Scientist: The target is an acylphosphatase-like domain-containing protein from unclassified Bacteroidota.

Target sequence: MDMKKHLDILIHEDLRNTGFVFLLLKKARHLDLAGRVGYNSNGEVFIEVEGFSDQFELLVDYCKKNPNSGENTRIEILPGEVKNYYNFEMSVF

Starting nanobody, numbered sequentially along the chain: QVQLVESGGGLVQAGGSLRLSCAASGSISGIYSMGWYRQAPGKQRELVAAIASGGSTLYADSVKGRFTISRDNAKNTVYLQMNSLKPGDTAVYYCNLVLRRGGDINFYWGQGTQVTVSS

Predicted structure:
Amino acid sequence: MDMKKHLDILIHEDLRNTGFVFLLLKKARHLDLAGRVGYNSNGEVFIEVEGFSDQFELLVDYCKKNPNSGENTRIEILPGEVKNYYNFEMSVF
Amino acid sequence: QVQLVESGGGLVQAGGSLRLSCAASGSISGIYSMGWYRQAPGKQRELVAAIASGGSTLYADSVKGRFTISRDNAKNTVYLQMNSLKPGDTAVYYCNLVLRRGGDINFYWGQGTQVTVSS
Repeated sequence: MDMKKHLDILIHEDLRNTGFVFLLLKKARHLDLAGRVGYNSNGEVFIEVEGFSDQFELLVDYCKKNPNSGENTRIEILPGEVKNYYNFEMSVF
Repeated sequence: QVQLVESGGGLVQAGGSLRLSCAASGSISGIYSMGWYRQAPGKQRELVAAIASGGSTLYADSVKGRFTISRDNAKNTVYLQMNSLKPGDTAVYYCNLVLRRGGDINFYWGQGTQVTVSS
């Protein structure tokens, strides 16, 4: 059975002023994923995404291929509890 | 401040089992998740397993059904039970602690423990 899951993605790169978050919002909405995206105090991107597992891989792959960051962008993927977000929006964490 | 103490690595024959432990201490309020990553020579570090503070787990596909992550909240300790070990599981295994305090998310890493699986 394919249950709804919640993943966190942290991108360890200062991506402010790169346009990445705008493109991520478009990608996540196109994939019909719910969640939140924002910057931490260092400009690194933190993403909360909820949906089903095959949808996640497409977004994760997108984050790994970030065209506005260096080739060796480090990301971390963590489990989290489902919060039942209704949409995908930018947030202040 | 934050200390992560790992144990349980070593040399084991294929098909065998090991149990890794990692205890967190110090300034550790706000535990968001704990977990295990591994890095084999010439490869990038990869997630093996993680457990969120609410109990949700995440496993790499290569270890599902063989590895089990668990946590003792009273001791702030995470365990990785590794069964049916294969030579491809050979790597340095790193304990990971994630703290979330408001908008700040901080990752802490252990020194690593070697796991070697002989054929």

All structures and outcomes here come from computer prediction, not measurement.

What does p.Asn96Met, at the base of the binder's CDR3, do?

Colleague: It is predicted to stabilize the complex, and it carries forward. Both side chains only graze target Leu78, while binder Tyr32 and Phe107 lose their packing against target Leu78 and His12, respectively. Methionine may suit a nonpolar neighbor better than an amide does, but the contacts don't explain the gain.

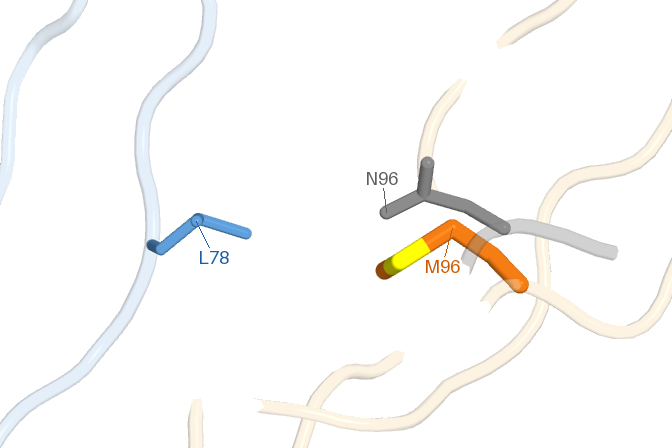
The p.Asn96Met mutation beside target Leu78, with the old side chain gray, the new one orange and target residues blue. Dashes in these pictures mark polar contacts in a single prediction; the discussion ignores those that don't recur across predictions.

Scientist: With Met96 in place, what about p.Ser33Glu/p.Ile105Arg, in CDR1 and CDR3?

Colleague: That design falls far behind in the prediction, with no reliable placement on the target. Binder Ser33 lay at the edge of target Leu78 and Pro79, and Ile105 rested against target Phe46. Both mutations bring charge to nonpolar surfaces, which could be costly, though their effects can't be separated.

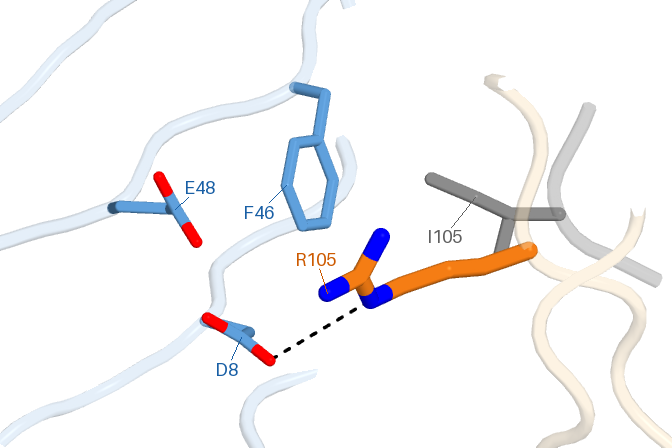
The p.Ile105Arg mutation with target Asp8, Phe46 and Glu48.

Scientist: How does p.Asp104Glu/p.Phe107Pro, both in CDR3, compare?

Colleague: It is a poorer predicted binder than the best design so far. Glu104 keeps the aspartate's hydrogen bond to target Ser41, but Pro107 meets target His12 where the phenylalanine lay against Glu76. Binder Tyr37 also loses its hydrogen bond to target Glu76, and binder Arg100 its salt bridge to Glu48. Proline's constrained backbone might reshape the loop, but either mutation could contribute.

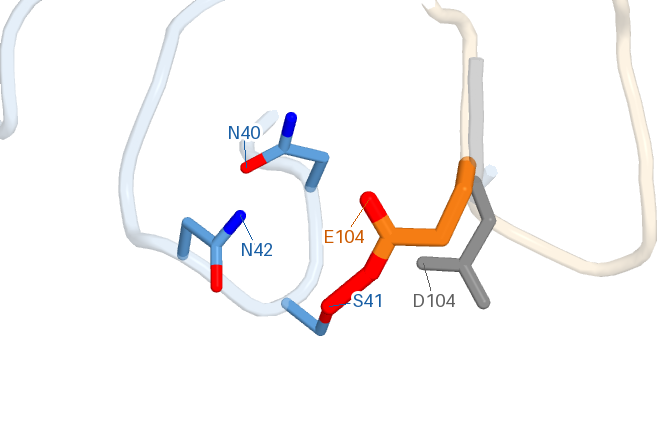
The p.Asp104Glu mutation with target Asn40, Ser41 and Asn42.

Scientist: What happens in CDR2 with p.Ala50Phe/p.Leu58Tyr?

Colleague: The pair is predicted to destabilize the complex severely, leaving the binding geometry uncertain. Binder Ala50 sat against target Pro79, and Leu58 covered target Ile77, Leu78 and Pro79. Two aromatic rings may be more than this closely fitted patch can hold.

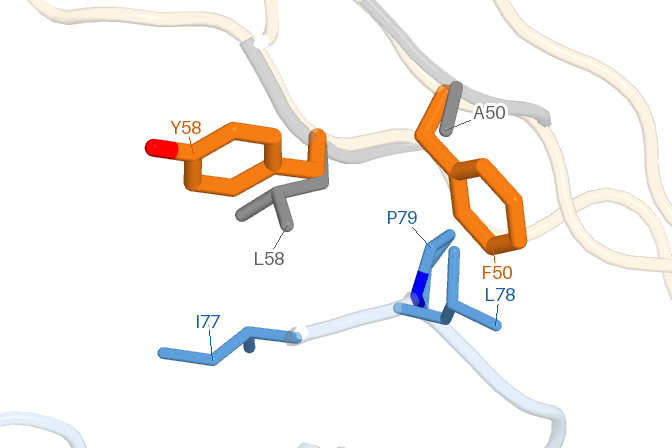
The p.Ala50Phe/p.Leu58Tyr mutations laid onto the earlier design's pose, with target Ile77, Leu78 and Pro79.

Scientist: And p.Ile105Thr by itself?

Colleague: Predicted binding is essentially unchanged, so isoleucine stays. Threonine, also branched but smaller and more polar, contacts target Leu10 instead of Phe46. Binder Ser33 and Phe107 gain packing against target Leu78 and His12, while binder Arg100 leaves both its salt-bridge partner Glu48 and the similarly charged Lys83. Those changes may roughly cancel.

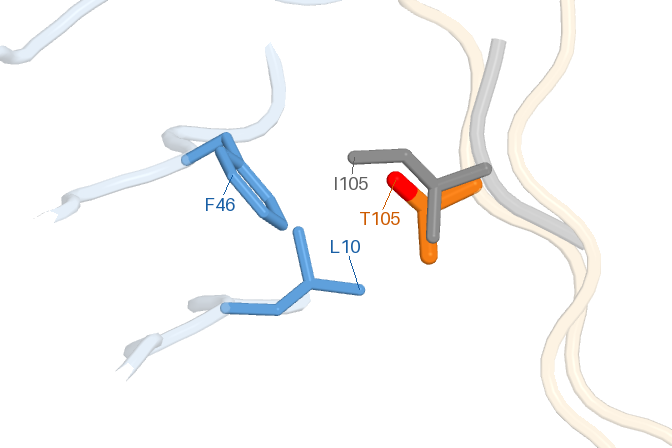
The p.Ile105Thr mutation with target Leu10 and Phe46.

Scientist: What about its neighbor, with p.Asp104Gln?

Colleague: That is expected to hurt. Binder Asp104 hydrogen-bonds to target Ser41, whereas the longer, neutral glutamine only brushes it. Binder Phe107 gains contact with target His12, evidently without compensating. Because this mutation stands alone, it suggests that a carboxylate accepting a bond from the serine is valuable here.

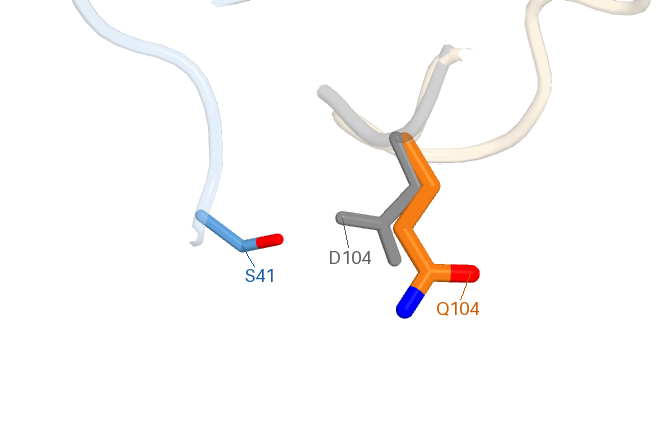
The p.Asp104Gln mutation with target Ser41.

Scientist: Does adding a hydroxyl with p.Phe107Tyr change anything?

Colleague: The design comes out about level, and phenylalanine is retained. Tyrosine keeps the ring against target Glu76 and adds a hydrogen bond to it. That bond may simply replace ones both groups would otherwise make with water.

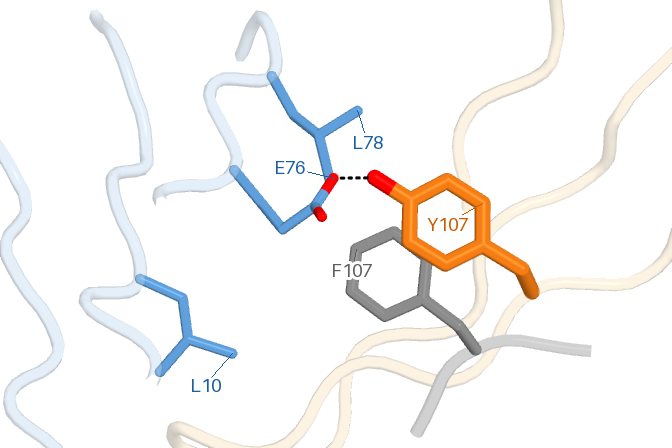
The p.Phe107Tyr mutation with target Leu10, Glu76 and Leu78.

Scientist: How does p.Gly102Tyr/p.Ile105Arg fare in CDR3?

Colleague: It is predicted to diminish binding. Binder Gly102 skimmed target Phe93, but the tyrosine finds no lasting partner. Arg105 keeps contact with target Phe46 and forms a salt bridge with Asp8, though it sits near the positive Lys83. Meanwhile, binder Arg100 loses its bridge to target Glu48, and binder Gly55 and Ser56 lose their backbone hydrogen bonds to Glu81. The new salt bridge, and a new bond from binder Gln44 to target Glu71's backbone, apparently don't repay those losses.

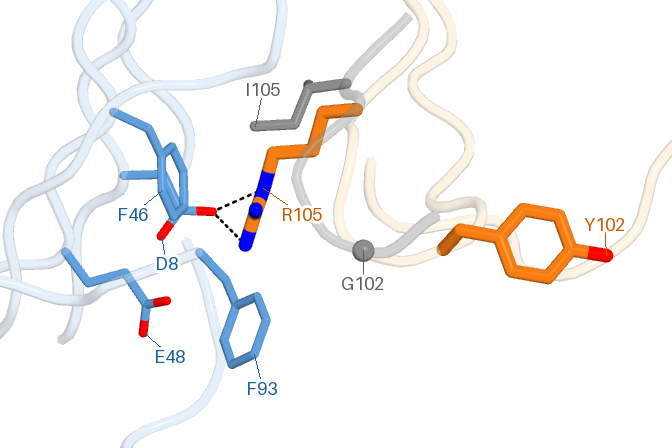
The p.Gly102Tyr/p.Ile105Arg mutations with target Asp8, Phe46, Glu48 and Phe93.

Scientist: Staying in that loop, what about p.Arg100Ser/p.Gly103Ser?

Colleague: This is a much poorer predicted binder, and it can't be positioned with confidence. Binder Arg100 lay against target Phe46 and paired with Glu48, while Gly103 made a backbone-to-backbone hydrogen bond with target Phe93. Serine has neither arginine's reach and charge nor glycine's flexibility, so either loss could matter.

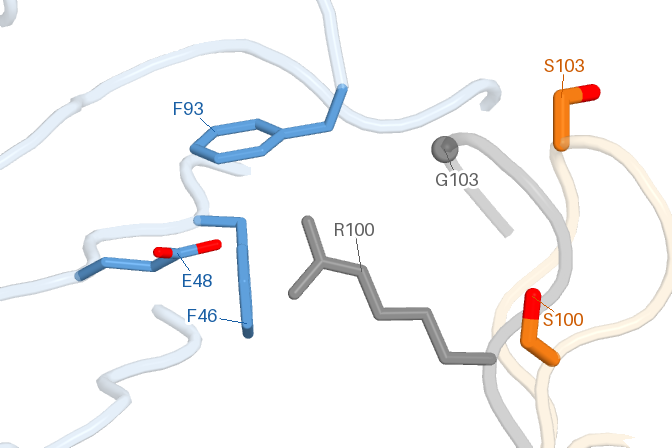
The p.Arg100Ser/p.Gly103Ser mutations laid onto the earlier design's pose, with target Phe46, Glu48 and Phe93.

Scientist: What does p.Gly30Ser/p.Ile105Val do?

Colleague: It comes out ahead in the prediction and becomes the best design so far, keeping Met96. Position 30, in CDR1, has no persistent target contact with either residue. Val105 only lightly meets target Leu10 and Phe46, where isoleucine leaned on Phe46, and binder Tyr32 regains its packing against target Leu78. A smaller nonpolar side chain might let its neighbors settle, or serine might steady CDR1, but neither mutation can be credited alone.

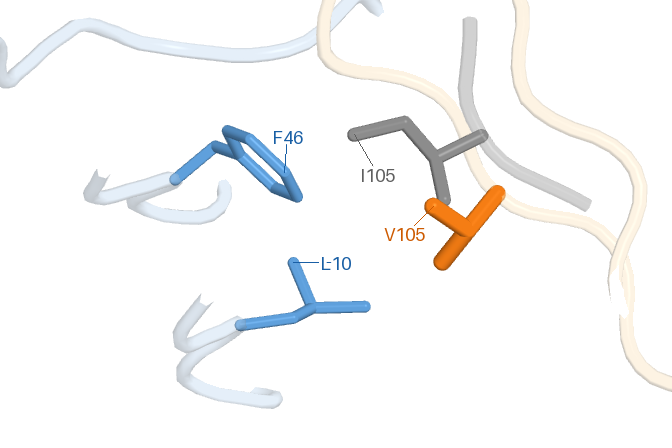
The p.Ile105Val mutation with target Leu10 and Phe46.

Scientist: On that new background, how does p.Arg100Ser/p.Asp104Glu do?

Colleague: It is predicted to destabilize the complex, and the nanobody binds in a different modelled position. Binder Arg100 had bridged target Asp8 and Glu48 and contacted Phe46, while Asp104 bonded to Ser41's side chain and backbone. Now Ser100 hydrogen-bonds to target Glu57, and Glu104 lies against Asp54. Glutamate still reached Ser41 in an earlier design, so I suspect the missing arginine, though that isn't isolated.

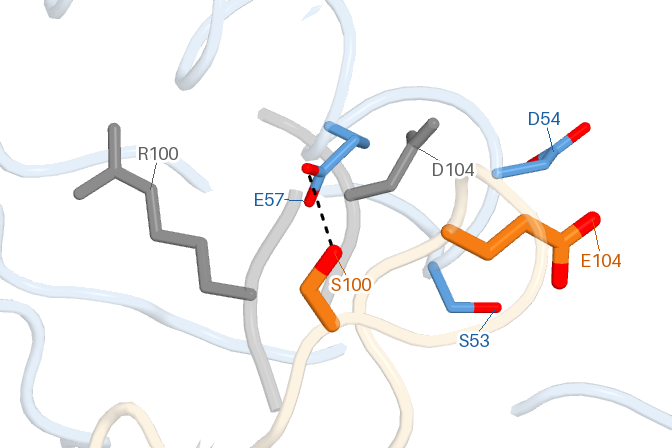
The p.Arg100Ser/p.Asp104Glu mutations, with the old binder laid onto the new pose, near target Ser53, Asp54 and Glu57.

Scientist: What about p.Ser33Trp/p.Ile51Leu, in CDR1 and CDR2?

Colleague: Together they are expected to hurt badly, and no dependable arrangement emerges. Binder Ser33 was just within reach of target Leu78 and Pro79, and Ile51 of Pro79. Light contact needn't mean spare room: tryptophan could crowd that strand, although the differently branched leucine might also disturb CDR2.

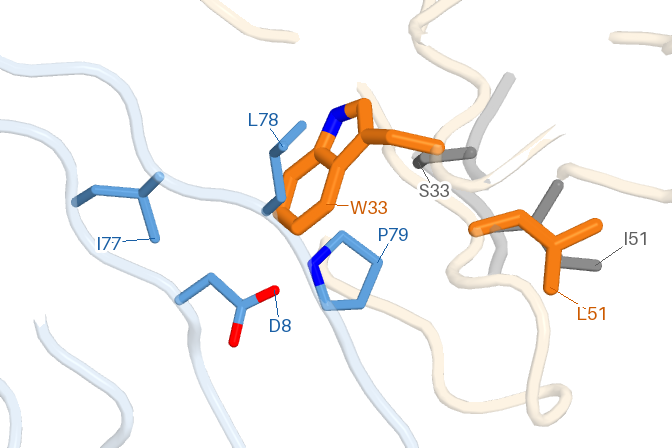
The p.Ser33Trp/p.Ile51Leu mutations laid onto the earlier design's pose, with target Asp8, Ile77, Leu78 and Pro79.

Scientist: And p.Leu99Gln, in CDR3?

Colleague: It makes no real difference to the prediction and isn't adopted here. Neither leucine nor glutamine stays in contact with the target, which probably explains why the change in polarity is tolerated.

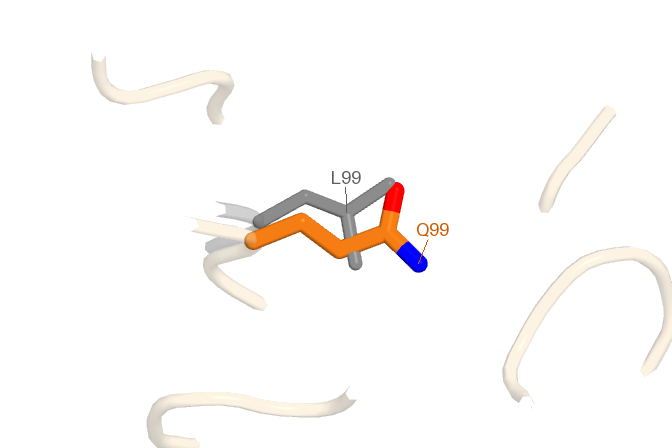
The p.Leu99Gln mutation, with no target residue close enough to be drawn.

Scientist: How does p.Tyr32His/p.Leu58Tyr turn out?

Colleague: It comes out behind, and the nanobody shifts. Binder Tyr32 hydrogen-bonded to target Asp8 and lay against Asp8 and Leu78, while the shorter histidine holds neither. Leu58 spanned target Leu7 and Ile77 through Pro79, but tyrosine retains only Pro79. Binder Ser33 and Tyr37 find new bonds to the target backbone, yet Tyr37 loses Glu76, Ala52 loses Pro79 and Gly55 loses Glu81. Both replacements seem to fit less well, so the blame may be shared.

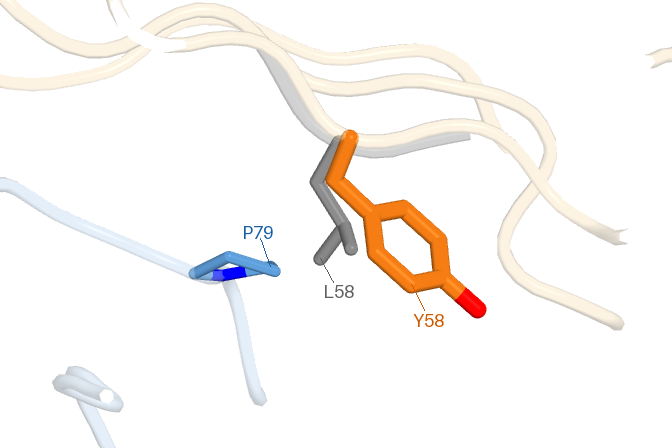
The p.Leu58Tyr mutation, with the old binder laid onto the new pose, beside target Pro79.

Scientist: What happens with p.Ala50Ile/p.Leu99Gln?

Colleague: The pair is predicted to boost binding, and both mutations join the best design so far. Gln99 still has no steady partner and was neutral alone, which points to Ile50. Like alanine, it rests against target Pro79, perhaps filling the space better without an aromatic ring's bulk. Binder Val105 now sits more firmly on target Leu10 and Phe46, and Gly103's backbone bonds to target Asn40. Binder Tyr37 gives up its bond to Glu76, and Leu58 its contact with Leu78.

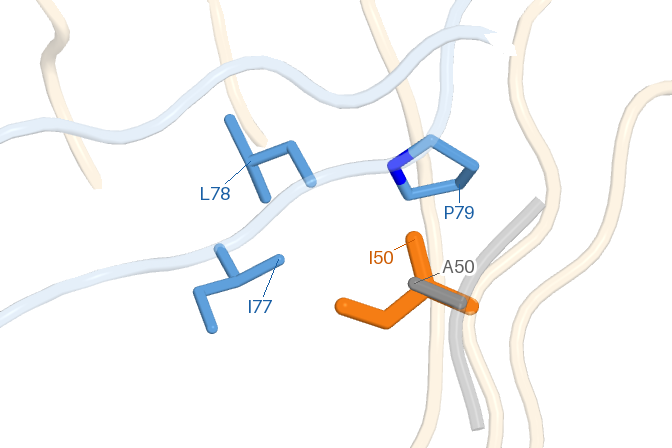
The p.Ala50Ile mutation with target Ile77, Leu78 and Pro79.

Scientist: From there, what does p.Ser56Ile/p.Gly103Arg do?

Colleague: It is predicted to diminish binding sharply. Binder Ser56 hydrogen-bonded to target Glu81 and the backbone of Gly80, whereas isoleucine merely lies against Glu81. Binder Gly55 loses its Glu81 bond too, and Ala52 leaves Pro79. Arg103 trades glycine's bond to target Asn40 for packing along Gly38 through Asn40 and Phe46, plus bonds to the backbones of Tyr39 and Phe93. These plentiful new contacts may not make up for a loosened CDR2, or arginine may itself strain CDR3.

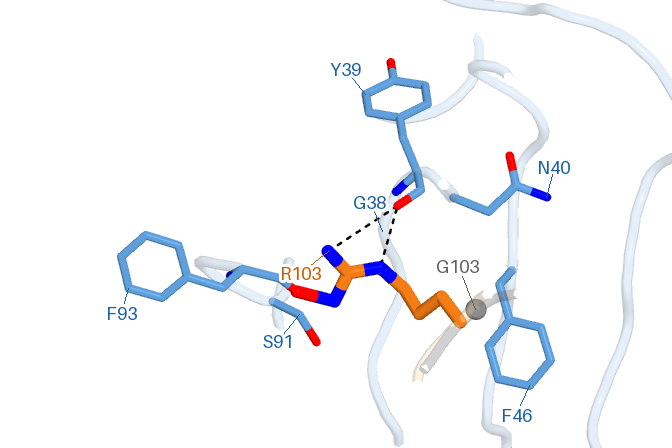
The p.Gly103Arg mutation with target Gly38, Tyr39, Asn40, Phe46, Ser91 and Phe93.

Scientist: And p.Tyr32Phe/p.Gly103Asn?

Colleague: That design lands far behind in the prediction, without a trustworthy model of the complex. Phenylalanine lacks the hydroxyl that binder Tyr32 offered target Asp8, and asparagine adds a side chain where Gly103's backbone bonded to target Asn40. Losing either the polar anchor or the loop's flexibility could be responsible.

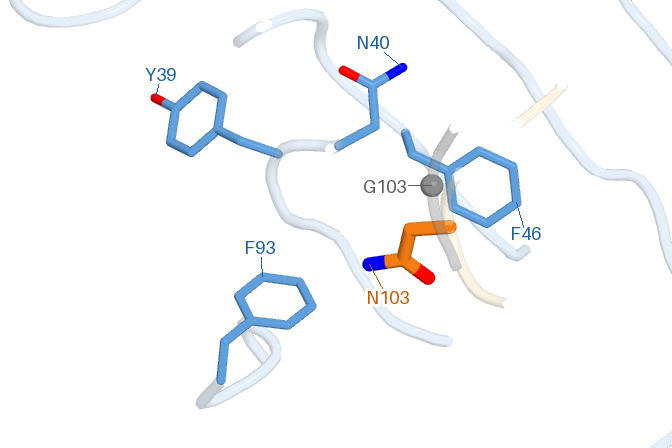
The p.Gly103Asn mutation with target Tyr39, Asn40, Phe46 and Phe93.

Scientist: Which design is best overall?

Colleague: The one carrying p.Gly30Ser/p.Ala50Ile/p.Asn96Met/p.Leu99Gln/p.Ile105Val. It is a far better predicted binder than the start, although confidence in its interface is only moderate.

Final sequence: QVQLVESGGGLVQAGGSLRLSCAASGSISSIYSMGWYRQAPGKQRELVAIIASGGSTLYADSVKGRFTISRDNAKNTVYLQMNSLKPGDTAVYYCMLVQRRGGDVNFYWGQGTQVTVSS

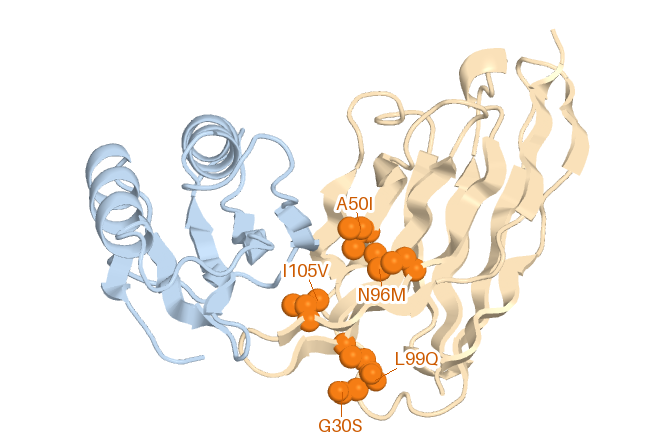
The whole final complex, with the target pale blue, the binder pale orange and side chains that differ from the start as orange spheres.

Scientist: So what does this target want from a binder?

Colleague: The predictions favor closely fitted nonpolar side chains along the target strand from Glu76 to Pro79: binder Ile50, Ala52, Leu58 and Val98, with phenylalanine or tyrosine at 107. A compact, branched residue at 105 suits target Leu10 and Phe46. Around that packing, they favor binder Tyr32 bonding to Asp8, Arg100 pairing with Asp8 and Glu48, Asp104 bonding to Ser41, and Gly55 and Ser56 holding Glu81. Methionine is preferred to asparagine at 96, while 99 accepts leucine or glutamine.

They argue against glutamine at 104 and, less certainly because these mutations came in pairs, against aromatics at 50 and 58, bulk or charge at 33, arginine at 105, proline at 107 and replacing Gly103. Modest gains in nonpolar fit that preserve the main polar anchors look more promising than large side chains that add contacts at their expense.